Scientist: The target is an Rrf2 family transcriptional regulator from Ignavibacteriota, possibly just one domain of it: MLKIAKSVEYSILALRYIAKNENMECVSTKEISEYENIPYDLLAKLMQKLVKQNIIISKQGKFGGYLLNISPEKLSLNDVILALDEKIQLTDCMVENPTKEDCARFENCCLRNPLSKMQDKITELFKSTTLQEILN

The starting design is a 63-residue minibinder: GEEAFEEFYKDIKREVLEEFGKNGDEDEELYKEAEEIIEELYEDMRDNELFQLILEVQARRRS

This is the structural model for those sequences.
């Protein structure tokens, strides 16, 4: 029912690892994949998306890897969702207020406002939480 | 952790069910369907490590 994409979860975990470990060195895809138990090929694709959105910087070469491009205090967890072109959805259908006369499935009408409120509250948790706050 | 999650869930459940009351259409079947959806969300959120981490952050803000 509640659908938070694994891509969002993995990306947040990866960013947390990078934030904790980027002292003076890049953090490699292999290092993140092994520590967070994220499939390497999936992680590599997620890192490329985060690079495109300027959340991390990619450095090439033998000692290459990733660094944060945004301060952890300034990066909300919702920013990661948006960067991945994802969203938090409770149901596939969120059409506003169809008429009861036009709708054979009136439960969609009656459930939309309550579910939308629930979805908004969950989204607010992500908007109000920063990467810095989850580092501990 | 688990206390912060249960409090968050109770608040959401209360608000969602109150929205049903505001619409003035208290069909017993729709109310039961809403409860089932809320219970499925409870299980999904409880098993999600990211949600648990976020809720712990919220709990620390309260202390």

Where do they meet?

Colleague: The binder's three helices cover a largely hydrophobic target surface, including Leu2, Leu115, Met118, Ile122, Leu125 and Phe126, with charged residues such as Glu9, Lys121 and Glu133 around it. Every structure and outcome here is computed, not measured. Each trial swaps binder residues in the incumbent, the best design so far.

Scientist: The first trial puts proline in place of loop residue Asp25, which grazes target Cys110, and isoleucine in place of Leu53, which rests on target Ile134 from helix 3. How well does this bind?

Colleague: Probably about as well as before, so the starting design stays. Pro25 has no lasting contact, and the similarly hydrophobic isoleucine still meets target Ile134.

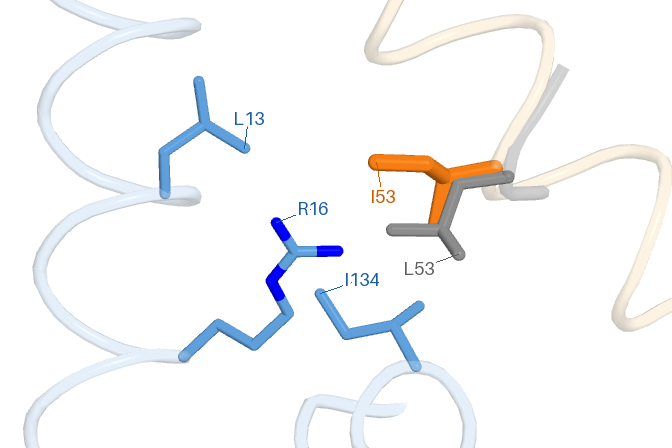
Isoleucine in place of Leu53 near target Arg16 and Ile134, with the old side chain gray, the new one orange and target residues blue. Only one of the repeated predictions is pictured each time, with dashes for its possible hydrogen bonds; the text follows the consensus of the predictions, so the two can differ.

Scientist: Take leucine in place of Ile38, on target Met118 from helix 2, and lysine in place of Arg61, which bonds to target Ser128's backbone and Glu133 from helix 3. Is affinity lost?

Colleague: No, a gain is predicted, and both swaps enter the incumbent. The old contacts survive, and Lys61 also packs against target Glu133. Binder Gln58 trades target Leu125 for Ser128's backbone. Either swap might improve the fit.

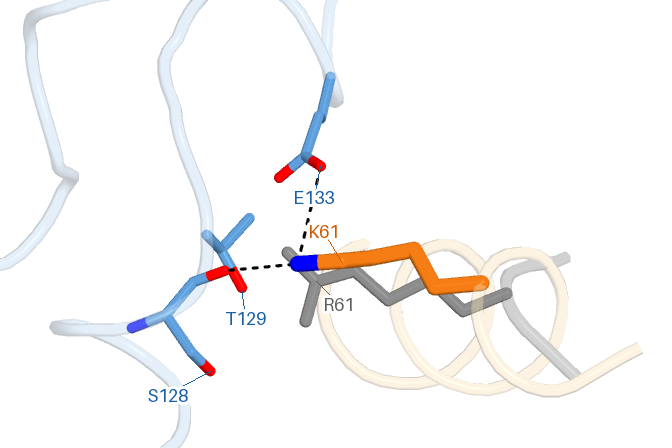
Lysine in place of Arg61, with target Ser128, Thr129 and Glu133.

Scientist: Now alanine in place of Glu15, helix 1's salt bridge to target Lys121. Helix 3 takes lysine in place of Leu50, on target Glu9 and Ile12; methionine in place of Phe51, on target Leu2, Ile122 and Leu125; and asparagine in place of Arg60, bonded to target Glu133's backbone. Gain or loss?

Colleague: A predicted loss. The salt bridge and backbone bond go, Lys50 moves to target Leu13, and Met51 meets target Leu2, Ile4 and Phe126. Charge among hydrophobic residues may hurt, but no swap is isolated.

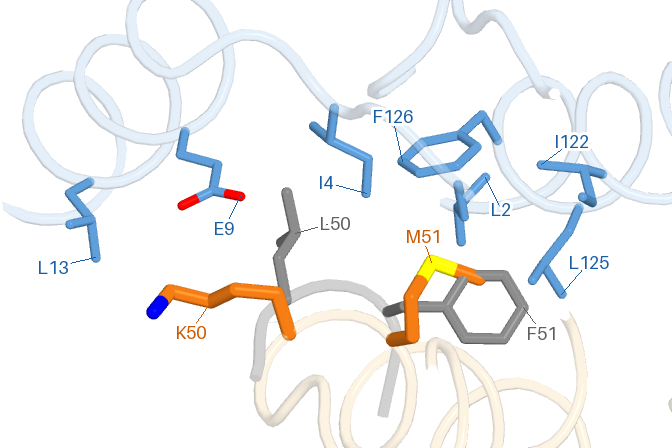
Methionine in place of Phe51 and lysine in place of Leu50, with target Leu2, Ile4, Leu13 and Phe126.

Scientist: Consider isoleucine in place of Val16, on target Pro114 and Met118; proline in place of loop residue Glu19, on target Pro114; lysine in place of Glu33, paired with target Arg105; and isoleucine in place of Leu50, on target Glu9 and Ile12. How does binding fare?

Colleague: Probably much as before, so the incumbent stays. Both isoleucines keep the old partners, and position 50 adds target Leu13 and Phe126. Pro19 and Lys33 lose theirs, suggesting those contacts are dispensable or compensated.

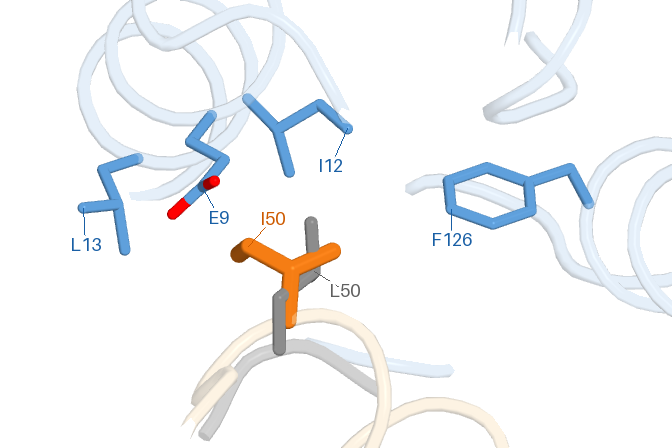
Isoleucine in place of Leu50, with target Glu9, Ile12, Leu13 and Phe126.

Scientist: Helix 1 gets leucine in place of Phe8, which covers target Ile122 and Leu125, and arginine in place of Glu15, target Lys121's partner. Does affinity drop?

Colleague: Yes, the prediction is weaker binding. Leu8 makes no stable contact, apparently lacking the ring's reach, and Arg15 brings positive charge near target Lys121.

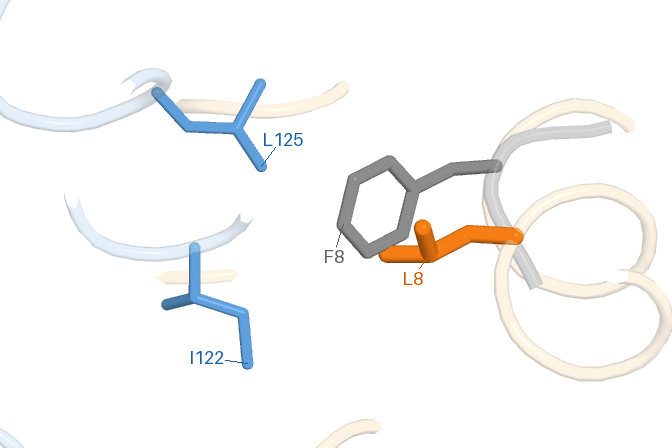
Leucine in place of Phe8, with target Ile122 and Leu125.

Scientist: Next, arginine in place of Glu15 again; valine in place of binder Ile12, on target Met118 and Lys121; arginine in place of loop residue Asn48, bonded to target Glu9; and histidine in place of Phe51, on target Leu2, Ile122 and Leu125. Which way does affinity move?

Colleague: Sharply down, in the prediction. No reliable bound arrangement emerges, so contacts cannot explain it. Shrinking one hydrophobic side chain while making another polar may contribute.

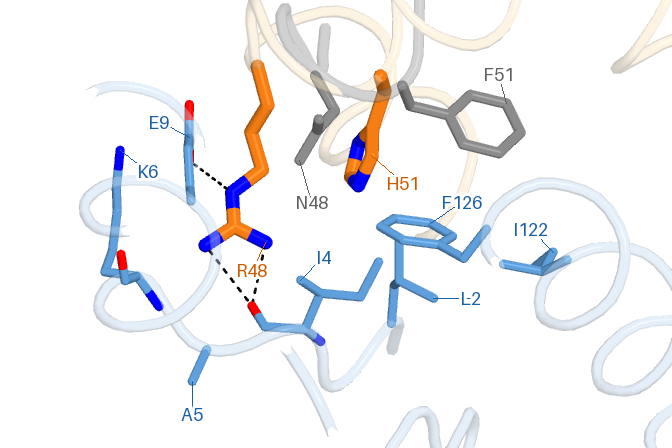
Arginine in place of Asn48 and histidine in place of Phe51, with target Leu2, Glu9 and Ile122.

Scientist: What about isoleucine in place of Leu41, which touches target Met1, Leu2, Leu90 and Met118 from helix 2, and leucine in place of Gln58, hydrogen-bonded to target Ser128 and Thr129? How well does that bind?

Colleague: Probably less well. Ile41 loses target Met1 and Leu2, perhaps because it branches closer to the backbone. Leu58 touches target Leu125, but its side chain cannot hydrogen-bond. Either could be costly.

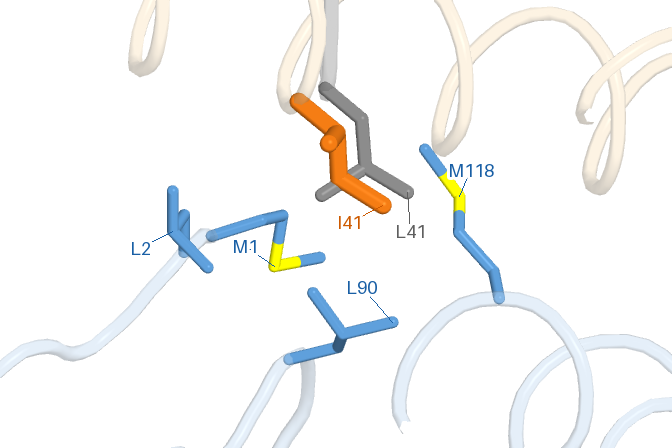
Isoleucine in place of Leu41, with target Met1, Leu2, Leu90 and Met118.

Scientist: Try glutamine in place of Phe8, on target Ile122 and Leu125, and histidine in place of Arg60, bonded to target Glu133's backbone. Is affinity lost?

Colleague: Yes, a loss is expected. Gln8 only brushes target Leu125, and His60 loses the bond. As with leucine, removing the ring seems to uncover hydrophobic surface, though neither swap comes alone.

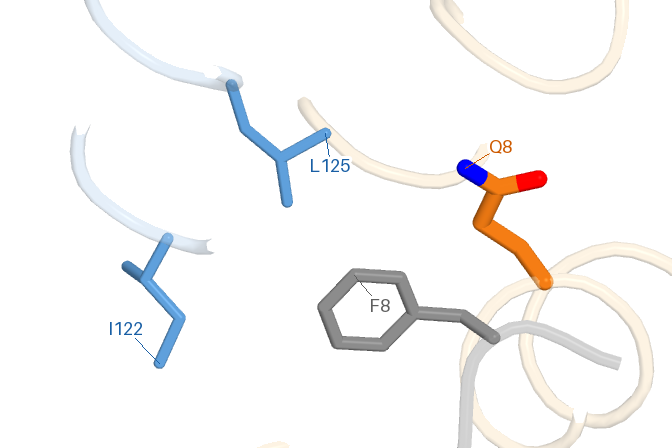
Glutamine in place of Phe8, with target Ile122 and Leu125.

Scientist: Now glutamine in place of Glu15, paired with target Lys121; lysine in place of Glu19, on target Pro114; valine in place of Asn23, skimming target Cys110; and leucine in place of Glu40, skimming target Met1. Gain or loss?

Colleague: Neither; predicted affinity is conserved, and nothing is kept. Gln15 hardly reaches target Lys121, Lys19 lies on target Pro114 and the like-charged Lys117, and the other two make no lasting contact. These edge charges seem negotiable.

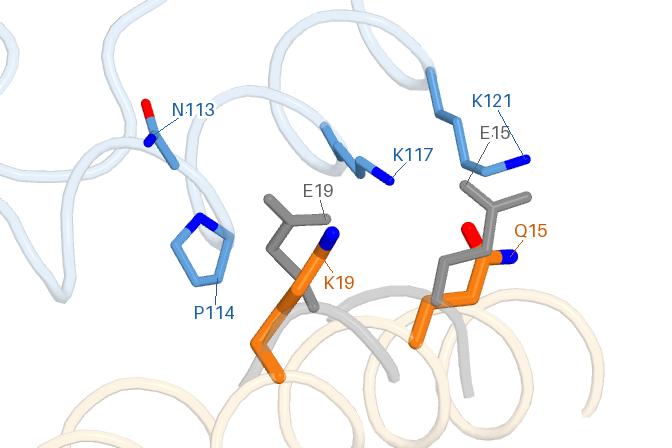
Lysine in place of Glu19 and glutamine in place of Glu15, with target Pro114, Lys117 and Lys121.

Scientist: Suppose methionine goes in place of Leu53, on target Ile134, and arginine in place of Lys61, which holds target Ser128 and Glu133. How is binding?

Colleague: Probably weaker. Met53 leaves target Ile134 and just grazes Arg16. Arg61 keeps its polar bonds but stops packing on target Glu133. Either loss could loosen this end of helix 3.

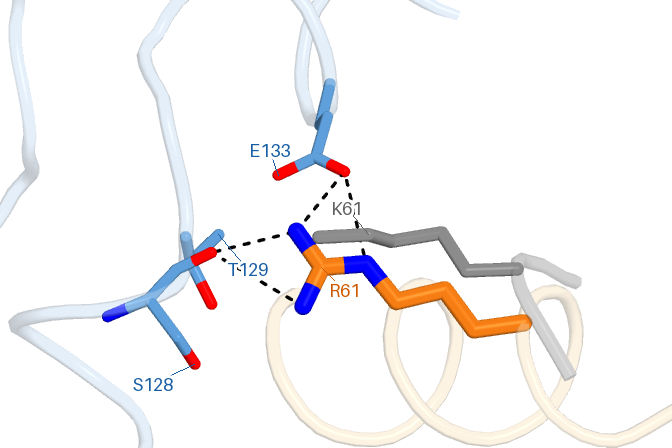
Arginine in place of Lys61, with target Ser128, Thr129 and Glu133.

Scientist: Take tyrosine in place of Asn48, bonded to target Glu9, and histidine in place of Leu53, on target Ile134. Does affinity fall?

Colleague: No, predicted affinity is preserved, leaving the incumbent unchanged. Tyr48 lies against target Leu2 and Glu9, perhaps offsetting the lost hydrogen bond, while His53 still reaches target Ile134.

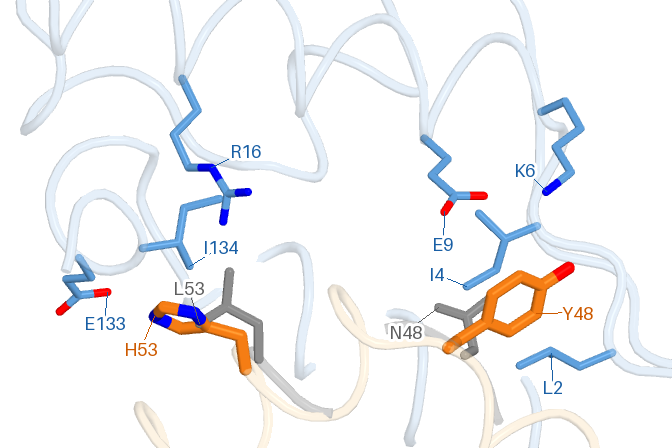
Tyrosine in place of Asn48 and histidine in place of Leu53, with target Leu2, Glu9 and Ile134.

Scientist: Next is leucine in place of Glu33, paired with target Arg105, and glutamate in place of Phe51, on target Leu2, Ile122 and Leu125. Better or worse?

Colleague: Predicted binding is worse. Leu33 meets target Leu111, Glu51 touches only target Ile4, and binder Leu41 loses most of its partners. Since the Arg105 bridge looked dispensable earlier, charge in the hydrophobic patch is the likelier cause.

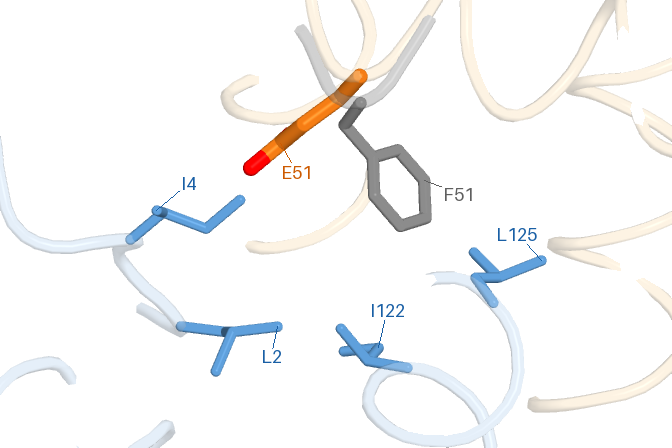
Glutamate in place of Phe51, with target Leu2, Ile4, Ile122 and Leu125.

Scientist: How well does it bind with proline in place of loop residue Glu26, brushing target Cys110, and tyrosine in place of Glu33, target Arg105's partner?

Colleague: Probably about as well, so neither is kept. Pro26 makes no stable contact, and Tyr33 rests on target Leu111. Again the salt bridge appears replaceable.

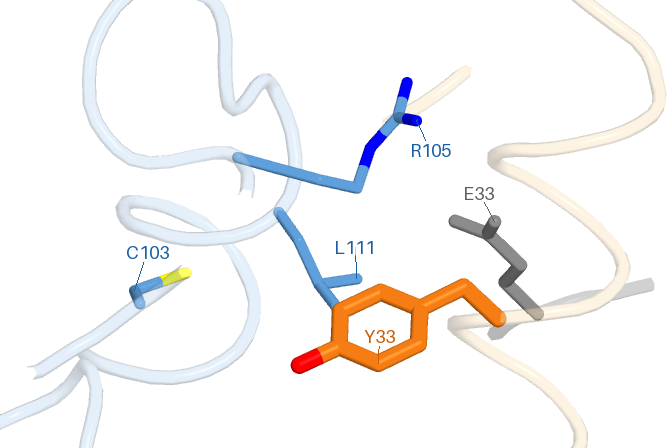
Tyrosine in place of Glu33, with target Arg105 and Leu111.

Scientist: Consider lysine in place of Glu15, paired with target Lys121, and isoleucine in place of Glu40, grazing target Met1. Is affinity lost?

Colleague: No, it is predicted to hold, and the incumbent remains. Ile40 still only grazes target Met1. Lys15 is tolerated beside target Lys121, suggesting that repulsion alone does not explain the earlier losses with arginine.

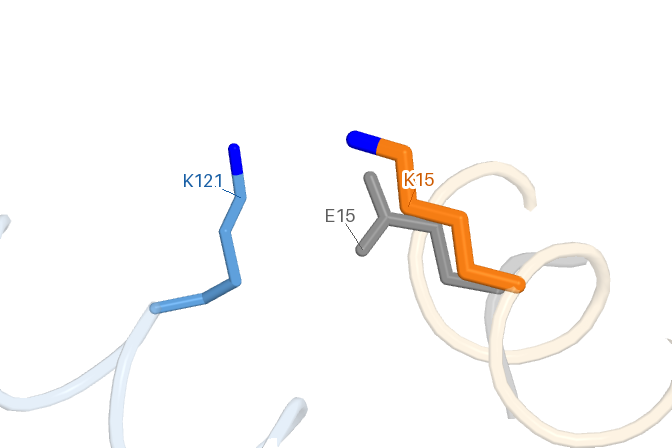
Lysine in place of Glu15, with target Lys121.

Scientist: Now tyrosine in place of that same Glu15, and lysine in place of Ile54, which sits against target Leu77, Leu125, Phe126 and Thr129 from helix 3. Gain or loss?

Colleague: A large predicted loss, with no trustworthy complex to inspect. Position 15 accepts other residues, so burying a charge at 54 is the likelier explanation.

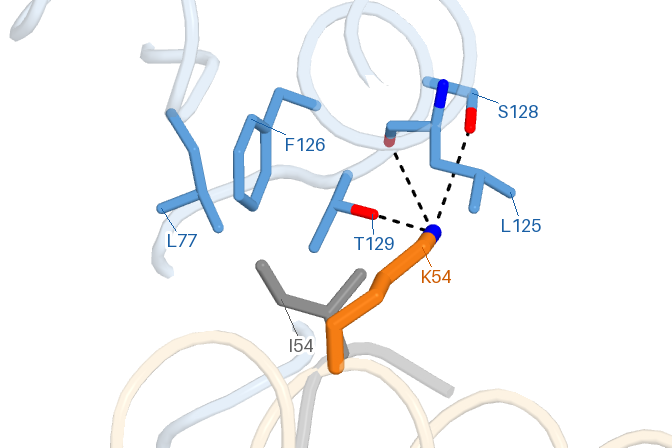
Lysine in place of Ile54, with target Leu77, Leu125, Phe126 and Thr129.

Scientist: Take leucine in place of binder Ile12, on target Met118 and Lys121. Helix 2 gets proline in place of Glu28, which has no lasting contact; glycine in place of Leu30, on target Cys110 and Leu111; and methionine in place of Ile37, on target Leu115. How does it bind?

Colleague: Probably better, and all four join the incumbent. Leu12 keeps its partners, while Pro28 and Gly30 have none. Met37 spans target Met1, Leu115 and Met118. Its longer, flexible chain may help, though the credit cannot be separated.

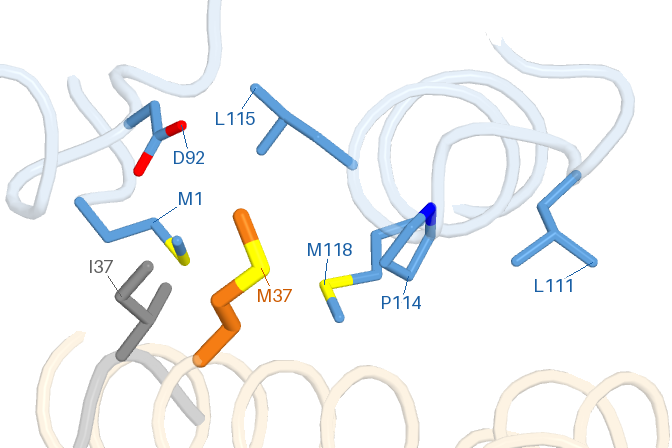
Methionine in place of Ile37, with target Met1, Leu115 and Met118.

Scientist: Try histidine in place of Asp27, a loop residue without a stable partner, and isoleucine in place of Leu53, on target Ile134. Does affinity drop?

Colleague: No, the prediction is about level, and neither is kept. His27 finds no partner, and isoleucine again holds target Ile134, apparently standing in for leucine.

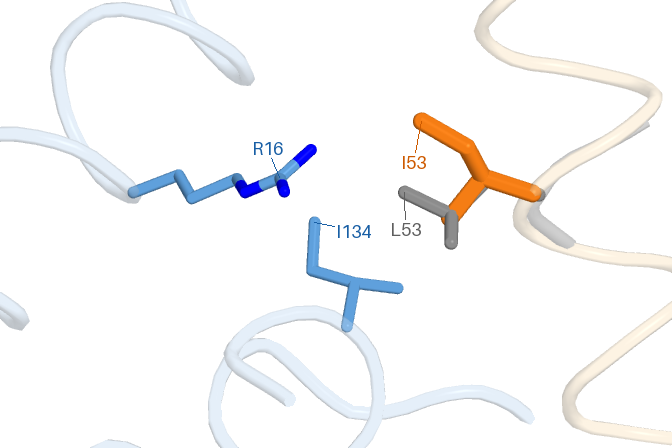
Isoleucine in place of Leu53, with target Arg16 and Ile134.

Scientist: Helix 2 takes glutamine in place of Leu38, on target Met118, and glutamate in place of Asp44, bonded to the backbone of target Met1 and Leu2. Which way does affinity go?

Colleague: Down, as modelled. Gln38 still touches target Met118, but with a polar side chain. Glu44 packs on both its partners yet bonds only to target Leu2, and binder Met37 loses target Met1 and Met118. Polarity or extra length could be responsible.

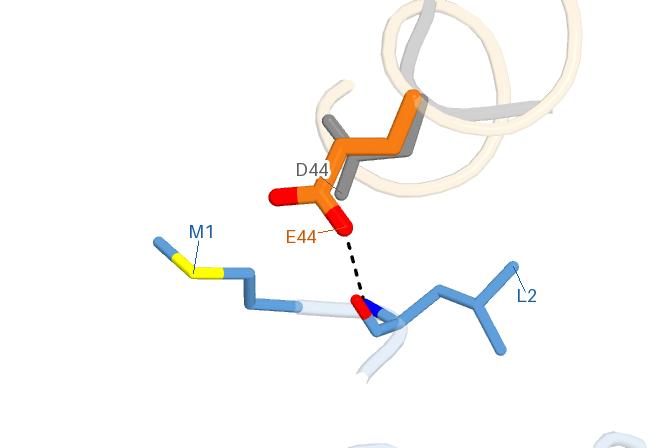
Glutamate in place of Asp44, with target Met1 and Leu2.

Scientist: How well does it bind with leucine in place of Glu35, which has no lasting contact from helix 2, and methionine in place of Phe51, now on target Ile122 and Leu125?

Colleague: Probably better, and both are kept. Leu35 has no stable partner, while Met51 meets target Leu2, Ile4 and Phe126, possibly fitting better through flexibility. It made those contacts in an earlier losing trial too, so the accompanying swaps or the changed incumbent presumably matter.

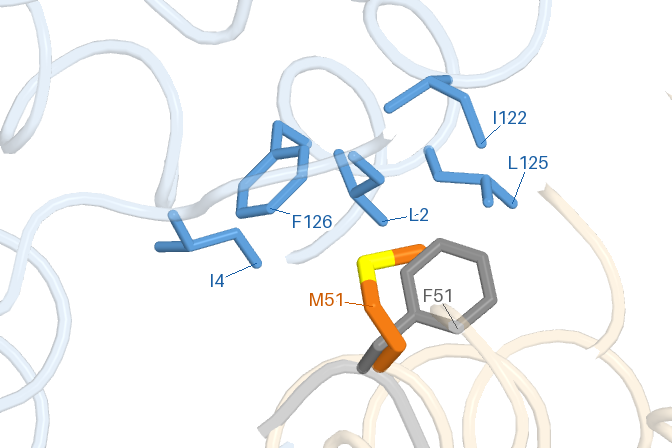
Methionine in place of Phe51, with target Leu2, Ile4, Ile122, Leu125 and Phe126.

Scientist: Which design is best overall?

Colleague: That one, with a confidently modelled interface and far better predicted binding than the start. It carries Leu12, Pro28, Gly30, Leu35, Met37, Leu38, Met51 and Lys61: GEEAFEEFYKDLKREVLEEFGKNGDEDPEGYKEALEMLEELYEDMRDNELMQLILEVQARKRS

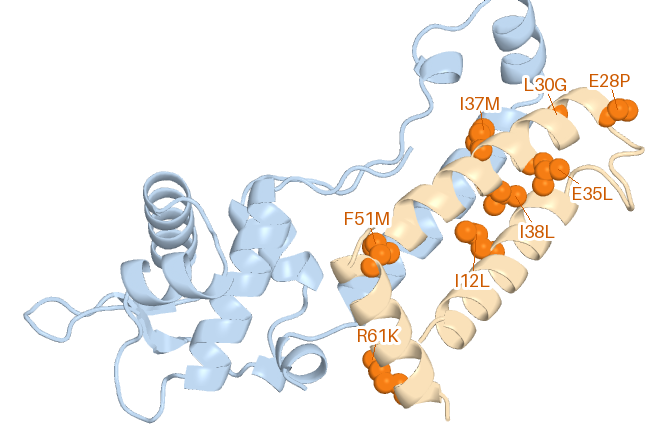
The final complex, with the target pale blue, the binder pale orange and side chains that differ from the start as orange spheres.

Scientist: So what does this target want?

Colleague: The predictions favor a hydrophobic center, though swaps always come in groups, so individual roles are inferred. Binder Phe8 and Ile54 cover target Leu125; Leu12, Met37, Leu38 and Leu41 surround target Met118; and Met51 reaches target Leu2, Ile4 and Phe126.

Around that, they favor specific polar contacts: binder Asp44 to the backbone of target Met1 and Leu2, Gln58 to target Ser128 and Thr129, and Lys61 to target Glu133. Position 53 accepts side chains that keep touching target Ile134, while binder positions 15, 19, 33 and 40 tolerate variety.

They argue against removing the ring at binder position 8, against polar or charged side chains at 38, 50, 51 and especially 54, and against assuming isoleucine can replace leucine at 41.